Student: The target is a bacteriophage T4 Gp32 single-stranded DNA-binding domain-containing protein from Hyphomicrobiales: MALSPALAALVKGAKNKYSRNNSRSVKLKEGKTTVRILQPKPDEKFWADLGVHWIKMEKNGKPVAVVGCRDVVNDEPCPICQAIEKAAHAATDDDSLAIIKEWKAKKSVLVNALIRSGSDASEDPVVLEMTPTTFGTILSMAEQYGDETNIFDAKTGIDFVIERKGKGLDTEYTVMPSLKPNPVPASALEKCVDLDEFIEKEFFRGDETKALNAITQMTGISVPAIGRSTSALLTSAAASVAEEVEETPEVVATPATAKATVTKPKPAPVEEAKPASKGDDFGAVIDEEDMDSILSELEGL

The starting minibinder is: MSEAEKLERNKIILDLMVRLNEAYHNRMDYYDYLLFKGEMDPDEVIEMMEEAERKYDSIMERMFEKMAQ

Tutor: All structures and outcomes here are computed predictions about the interface, not measurements.

Student: Binder F64 packs on target V11 and K15. Is the variant with F to R at position 64 predicted to be a poorer binder?

Tutor: Yes, poorer. R64 finds no steady contact, probably because a charged chain suits this greasy patch less than a flat ring does.

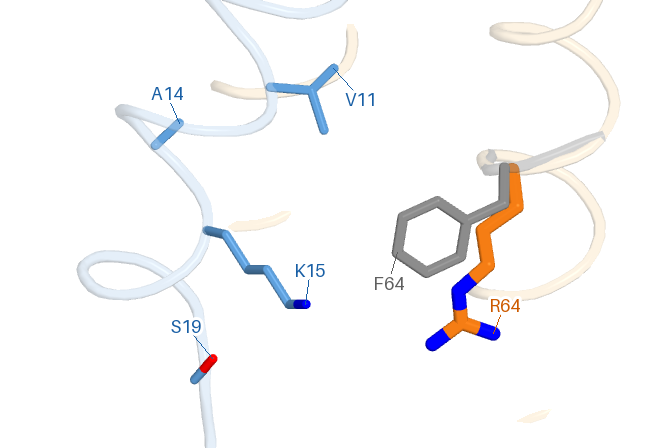
F to R at position 64 near target V11 and K15, with the old side chain gray, the new orange and target residues blue. Each close-up shows one of several predicted models, with close polar atoms joined by dashes; some don't hold up in repeat predictions, and the text doesn't count them.

Student: Binder I59 touches target M291 and L295. Are I to L at position 59 and F to Q at position 64 likely to make the binder stickier?

Tutor: No, likely less sticky. L59 keeps only L295, and polar Q64 loses the ring's contacts. Either loss could be responsible.

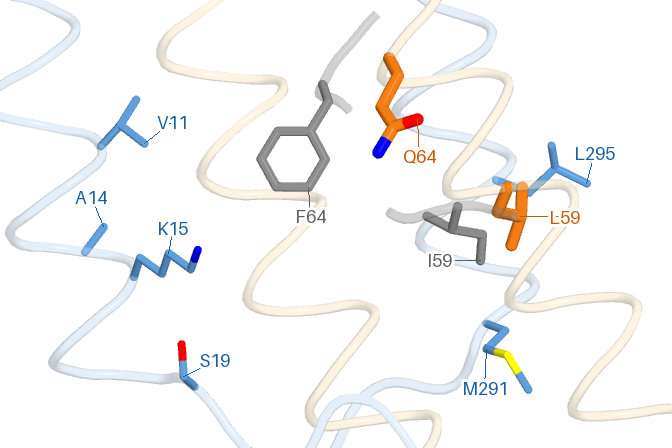
I to L at position 59 and F to Q at position 64, near target V11, K15, M291 and L295.

Student: Binder H25 hydrogen-bonds to target E202 and touches R205, while A68 grazes M1. Do H to L at position 25 and A to M at position 68 give better predicted affinity?

Tutor: Yes, better, and both enter the parent sequence. L25 has no steady partner here, but M68 reaches target L3. That hydrophobic contact may help, though neither change is tested alone.

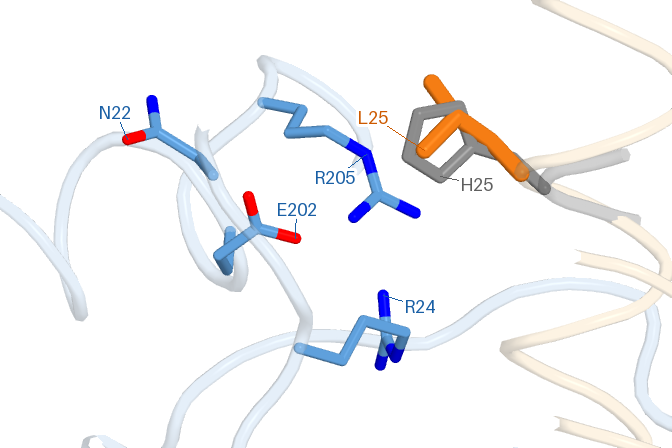
H to L at position 25, near target E202 and R205.

Student: Binder M28 touches target R24, Y33 contacts W54, P63 and K56, and R62 pairs with E299. Is modelled binding preserved, improved or reduced following M to S at position 28, Y to V at position 33 and R to E at position 62?

Tutor: Greatly reduced, with no reliable placement of the binder. Smaller side chains and a reversed charge are plausible causes, but the new contacts are unknown.

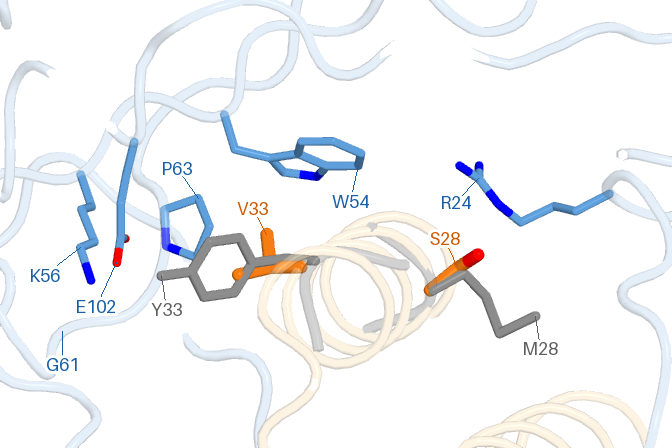
Y to V at position 33 and M to S at position 28, overlaid on the earlier pose near target R24, W54 and K56.

Student: Binder L20 touches target M291 and I294, D57 pairs with R20, and R62 with E299. Does predicted binding survive L to Y at position 20, D to Q at position 57 and R to M at position 62 intact?

Tutor: No, it weakens. Y20 keeps both partners and M62 touches target L298, but the neutral replacements give up both salt bridges, which may contribute.

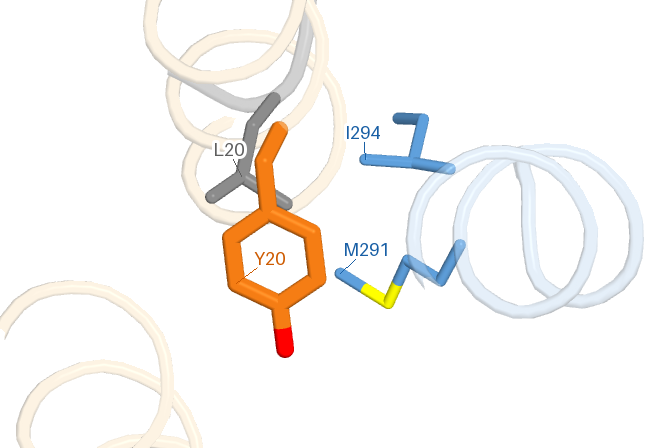
L to Y at position 20, beside target M291 and I294.

Student: Binder I12 rests on target L301, V18 grazes Y18, and L35 touches K27. With I to R at position 12, V to P at position 18 and L to D at position 35, is the variant a poorer binder?

Tutor: No, it is predicted to be better, and becomes the parent sequence. R12 keeps its partner, P18 packs on target Y18, and D35 forms salt bridges with K27 and R164. An acid plausibly suits those positive neighbors, though the credit cannot be divided.

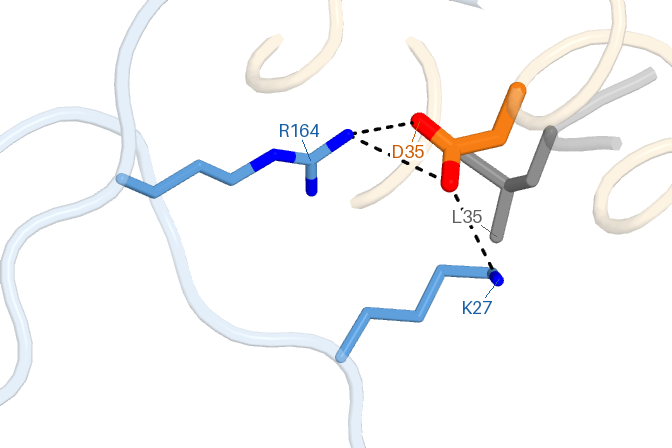
L to D at position 35, beside target K27 and R164.

Student: Binder Y24 touches target R20, S23, R24 and M291, I59 touches M291 and L295, and M67 touches V11. Are Y to W at position 24, I to F at position 59 and M to V at position 67 likely to make it stickier?

Tutor: No, likely less sticky. W24 exchanges target R20 and S23 for N22, F59 keeps its partners, and V67 hardly reaches V11. Bulkier rings or the shorter valine may fit less well.

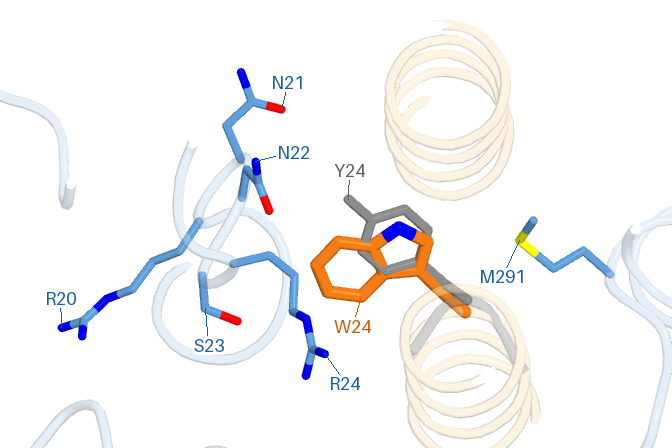
Y to W at position 24, near target N22, R24 and M291.

Student: Binder R62 pairs with target E299. Does R to K at position 62 give better affinity?

Tutor: Yes, better predicted affinity, so it joins the parent sequence. K62 only brushes target L295, L298 and E299. The salt bridge seems dispensable, but the contacts don't explain the gain.

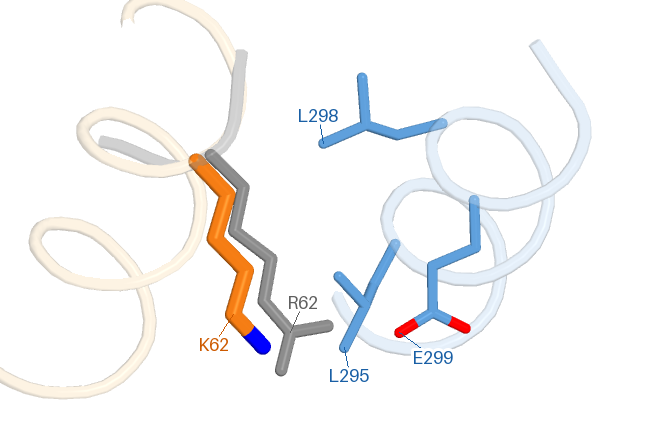
R to K at position 62, near target L295, L298 and E299.

Student: Binder P18 touches target Y18, D35 pairs with K27 and R164, and F36 packs on W54, K106 and L169. How does predicted binding fare following P to A at position 18, D to L at position 35 and F to R at position 36?

Tutor: It is greatly reduced. A18 loses contact and L35 loses the salt bridges. R36 keeps target W54 and pairs with E129, but lies near positive K27, so repulsion may add to those losses.

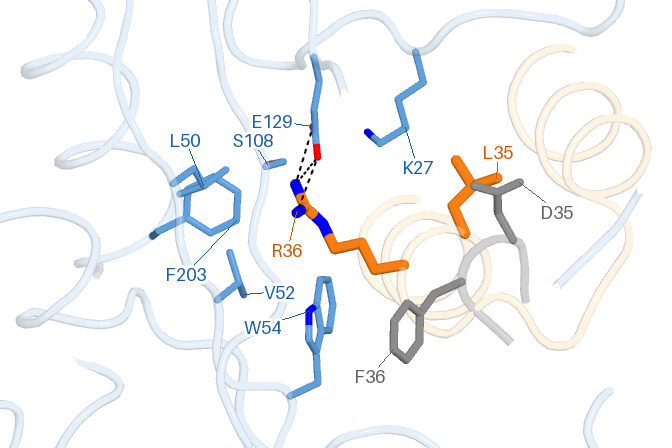
F to R at position 36 and D to L at position 35, near target K27, W54 and E129.

Student: Binder P42 touches target E30, R164 and K167. Does binding survive P to I at position 42 intact?

Tutor: Yes, about intact in the prediction. I42 swaps target K167 for K27, apparently an even trade. The parent sequence keeps proline.

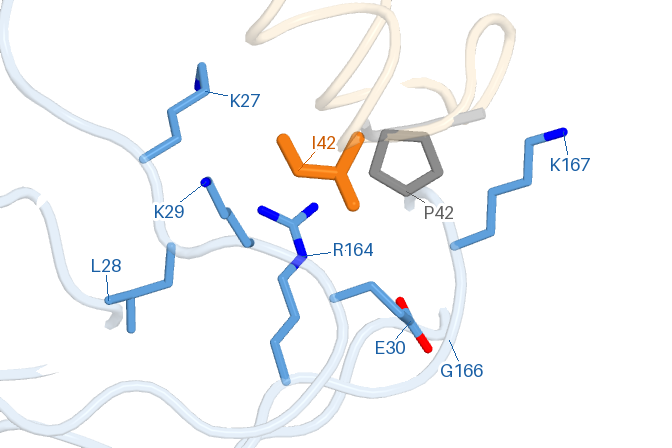
P to I at position 42, near target K27, E30, R164 and K167.

Student: Binder L25 now touches target R205, Y56 hydrogen-bonds to the backbone of Y18, and M68 only grazes M1. With L to R at position 25, Y to F at position 56 and M to E at position 68, is the variant a poorer binder?

Tutor: Yes, predicted poorer. R25 pairs with target E202 but sits near positive R205, which loses its bonds to binder E22 and N26. F56 lacks the hydrogen-bonding hydroxyl, and E68 hardly touches the target. Repulsion and lost bonds may outweigh the new pair.

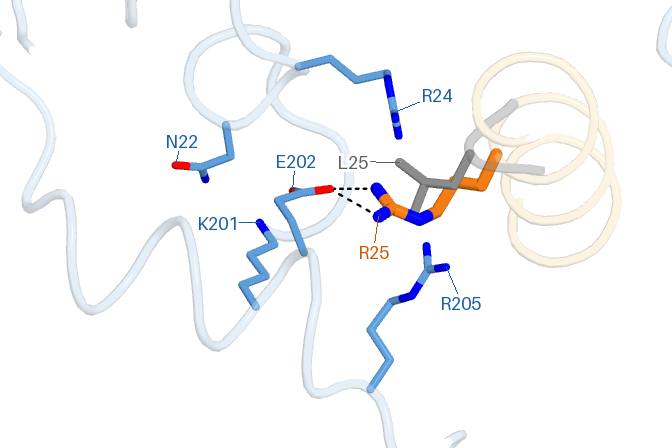
L to R at position 25, near target E202 and R205.

Student: Binder K55 touches target M291 and pairs with D292. Is K to F at position 55, with L to R at position 25 and M to E at position 68, likely to make it stickier?

Tutor: No, likely far less sticky. F55 packs on target M291, D292 and L295 but cannot form a salt bridge. R25 again crowds target R205, and E68 contributes little contact. Unfavorable charge changes may be adding up.

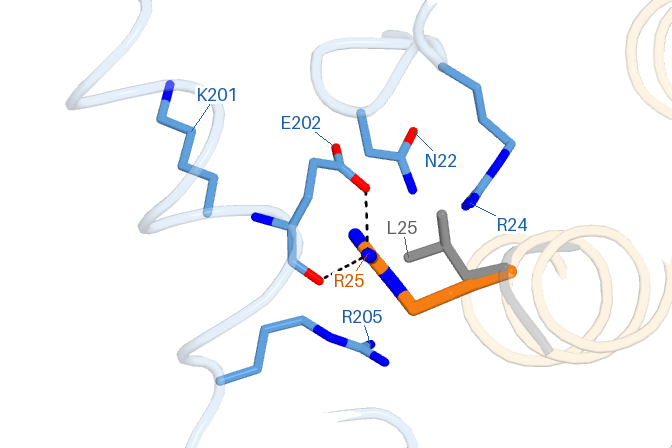
L to R at position 25, beside target K201, E202 and R205.

Student: Binder Y33 contacts target W54, P63 and K56, and Y56 bonds to Y18. Do Y to D at position 33 and Y to S at position 56 give better affinity?

Tutor: No, far poorer predicted affinity, and the binder's placement becomes uncertain. Both variants replacing Y33 fare this way, suggesting its ring matters, though neither isolates it.

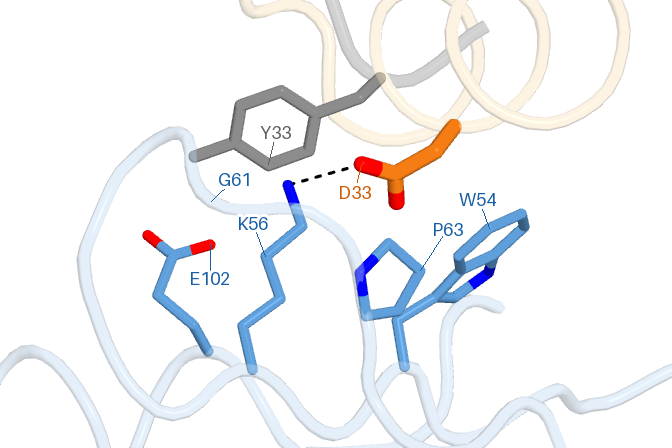
Y to D at position 33, near target W54, K56 and P63.

Student: Binder E22 pairs with target R205, and F64 still touches V11 and K15. What happens to modelled binding following E to G at position 22 and F to M at position 64?

Tutor: It is greatly reduced, with no trustworthy pose. Glycine removes the charge and may loosen the helix, while methionine may be a poor substitute for the ring.

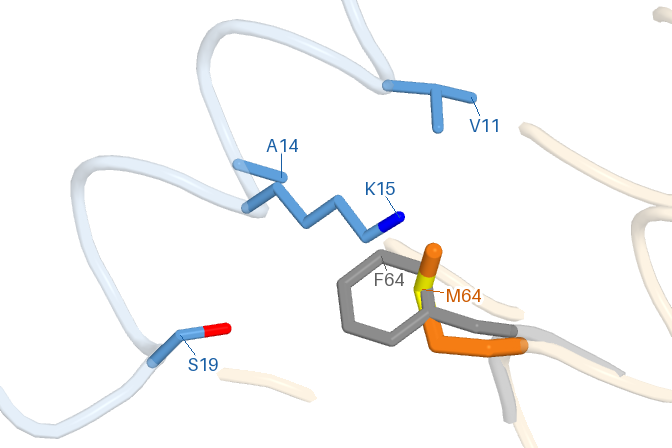
F to M at position 64, overlaid on the earlier pose near target V11 and K15.

Student: Does predicted binding survive E to F at position 22 intact?

Tutor: No, it weakens greatly. F22 packs on target F282, G283 and A284 instead, and binder L25 and N26 also lose target R205. This single change suggests the acid holds that cluster together.

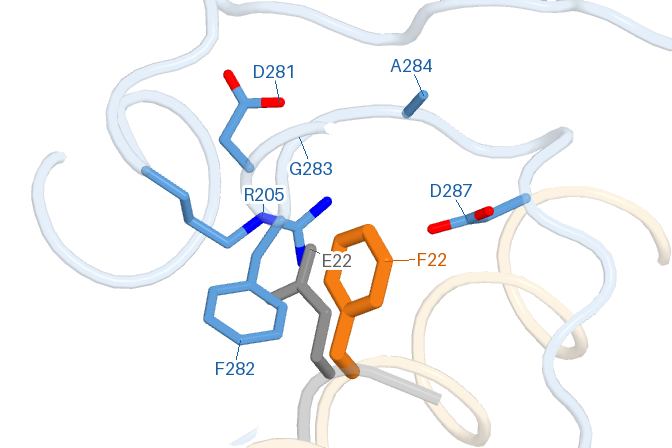
E to F at position 22, near target R205, F282, G283 and A284.

Student: Binder Y24 now bonds to the backbone of target N22 and touches M291, while E50 lies near negative D120. With Y to M at position 24 and E to D at position 50, is the variant a poorer binder?

Tutor: Yes, predicted far poorer. M24 keeps only target M291. D50 pairs with target R24, while binder D29 loses that partner and E22 loses R205. The new bridge may come at the expense of existing ones.

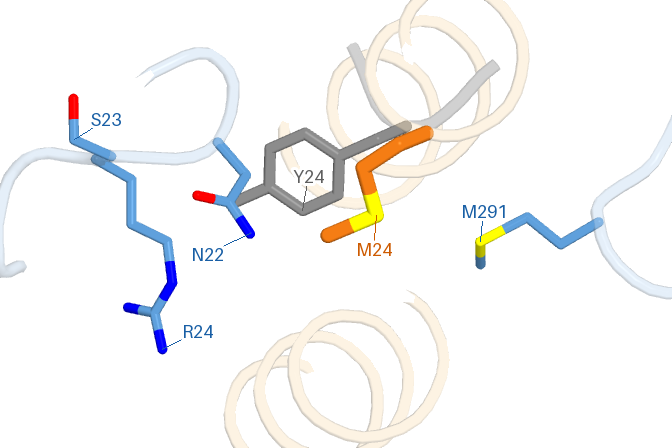
Y to M at position 24, near target N22, R24 and M291.

Student: Which design is best overall?

Tutor: The parent sequence carrying R12, P18, L25, D35, K62 and M68, predicted to bind far better than the start, with a confident interface: MSEAEKLERNKRILDLMPRLNEAYLNRMDYYDYLDFKGEMDPDEVIEMMEEAERKYDSIMEKMFEKMMQ

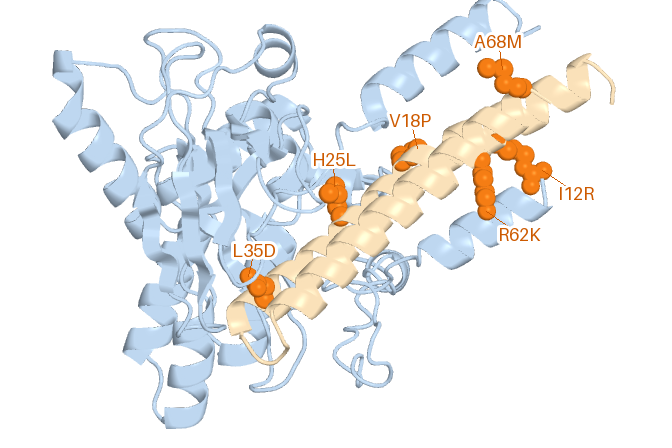
The final complex, with the target pale blue, the binder pale orange and changed side chains as orange spheres.

Student: What does this target want from a binder?

Tutor: The predictions favor acids facing its positive residues: binder E22 at target R205, and probably D29, D32 and D35 around R24, K27 and R164. They favor binder F64 against target V11 and K15, and hydrophobic I13, L16, L20, I59 and M63 along the target's M291 to L298 stretch. Less certainly, since these change only in groups, they favor rings at binder positions 33 and 36 against target W54, and tyrosines at 24 and 56 for backbone hydrogen bonds.

Binder position 62 does better with lysine than arginine, and 42 accepts proline or isoleucine. The predictions argue against removing the acid at 22 or the ring at 64, and probably against placing positive charge beside target R205 or K27, even when it gains a salt bridge.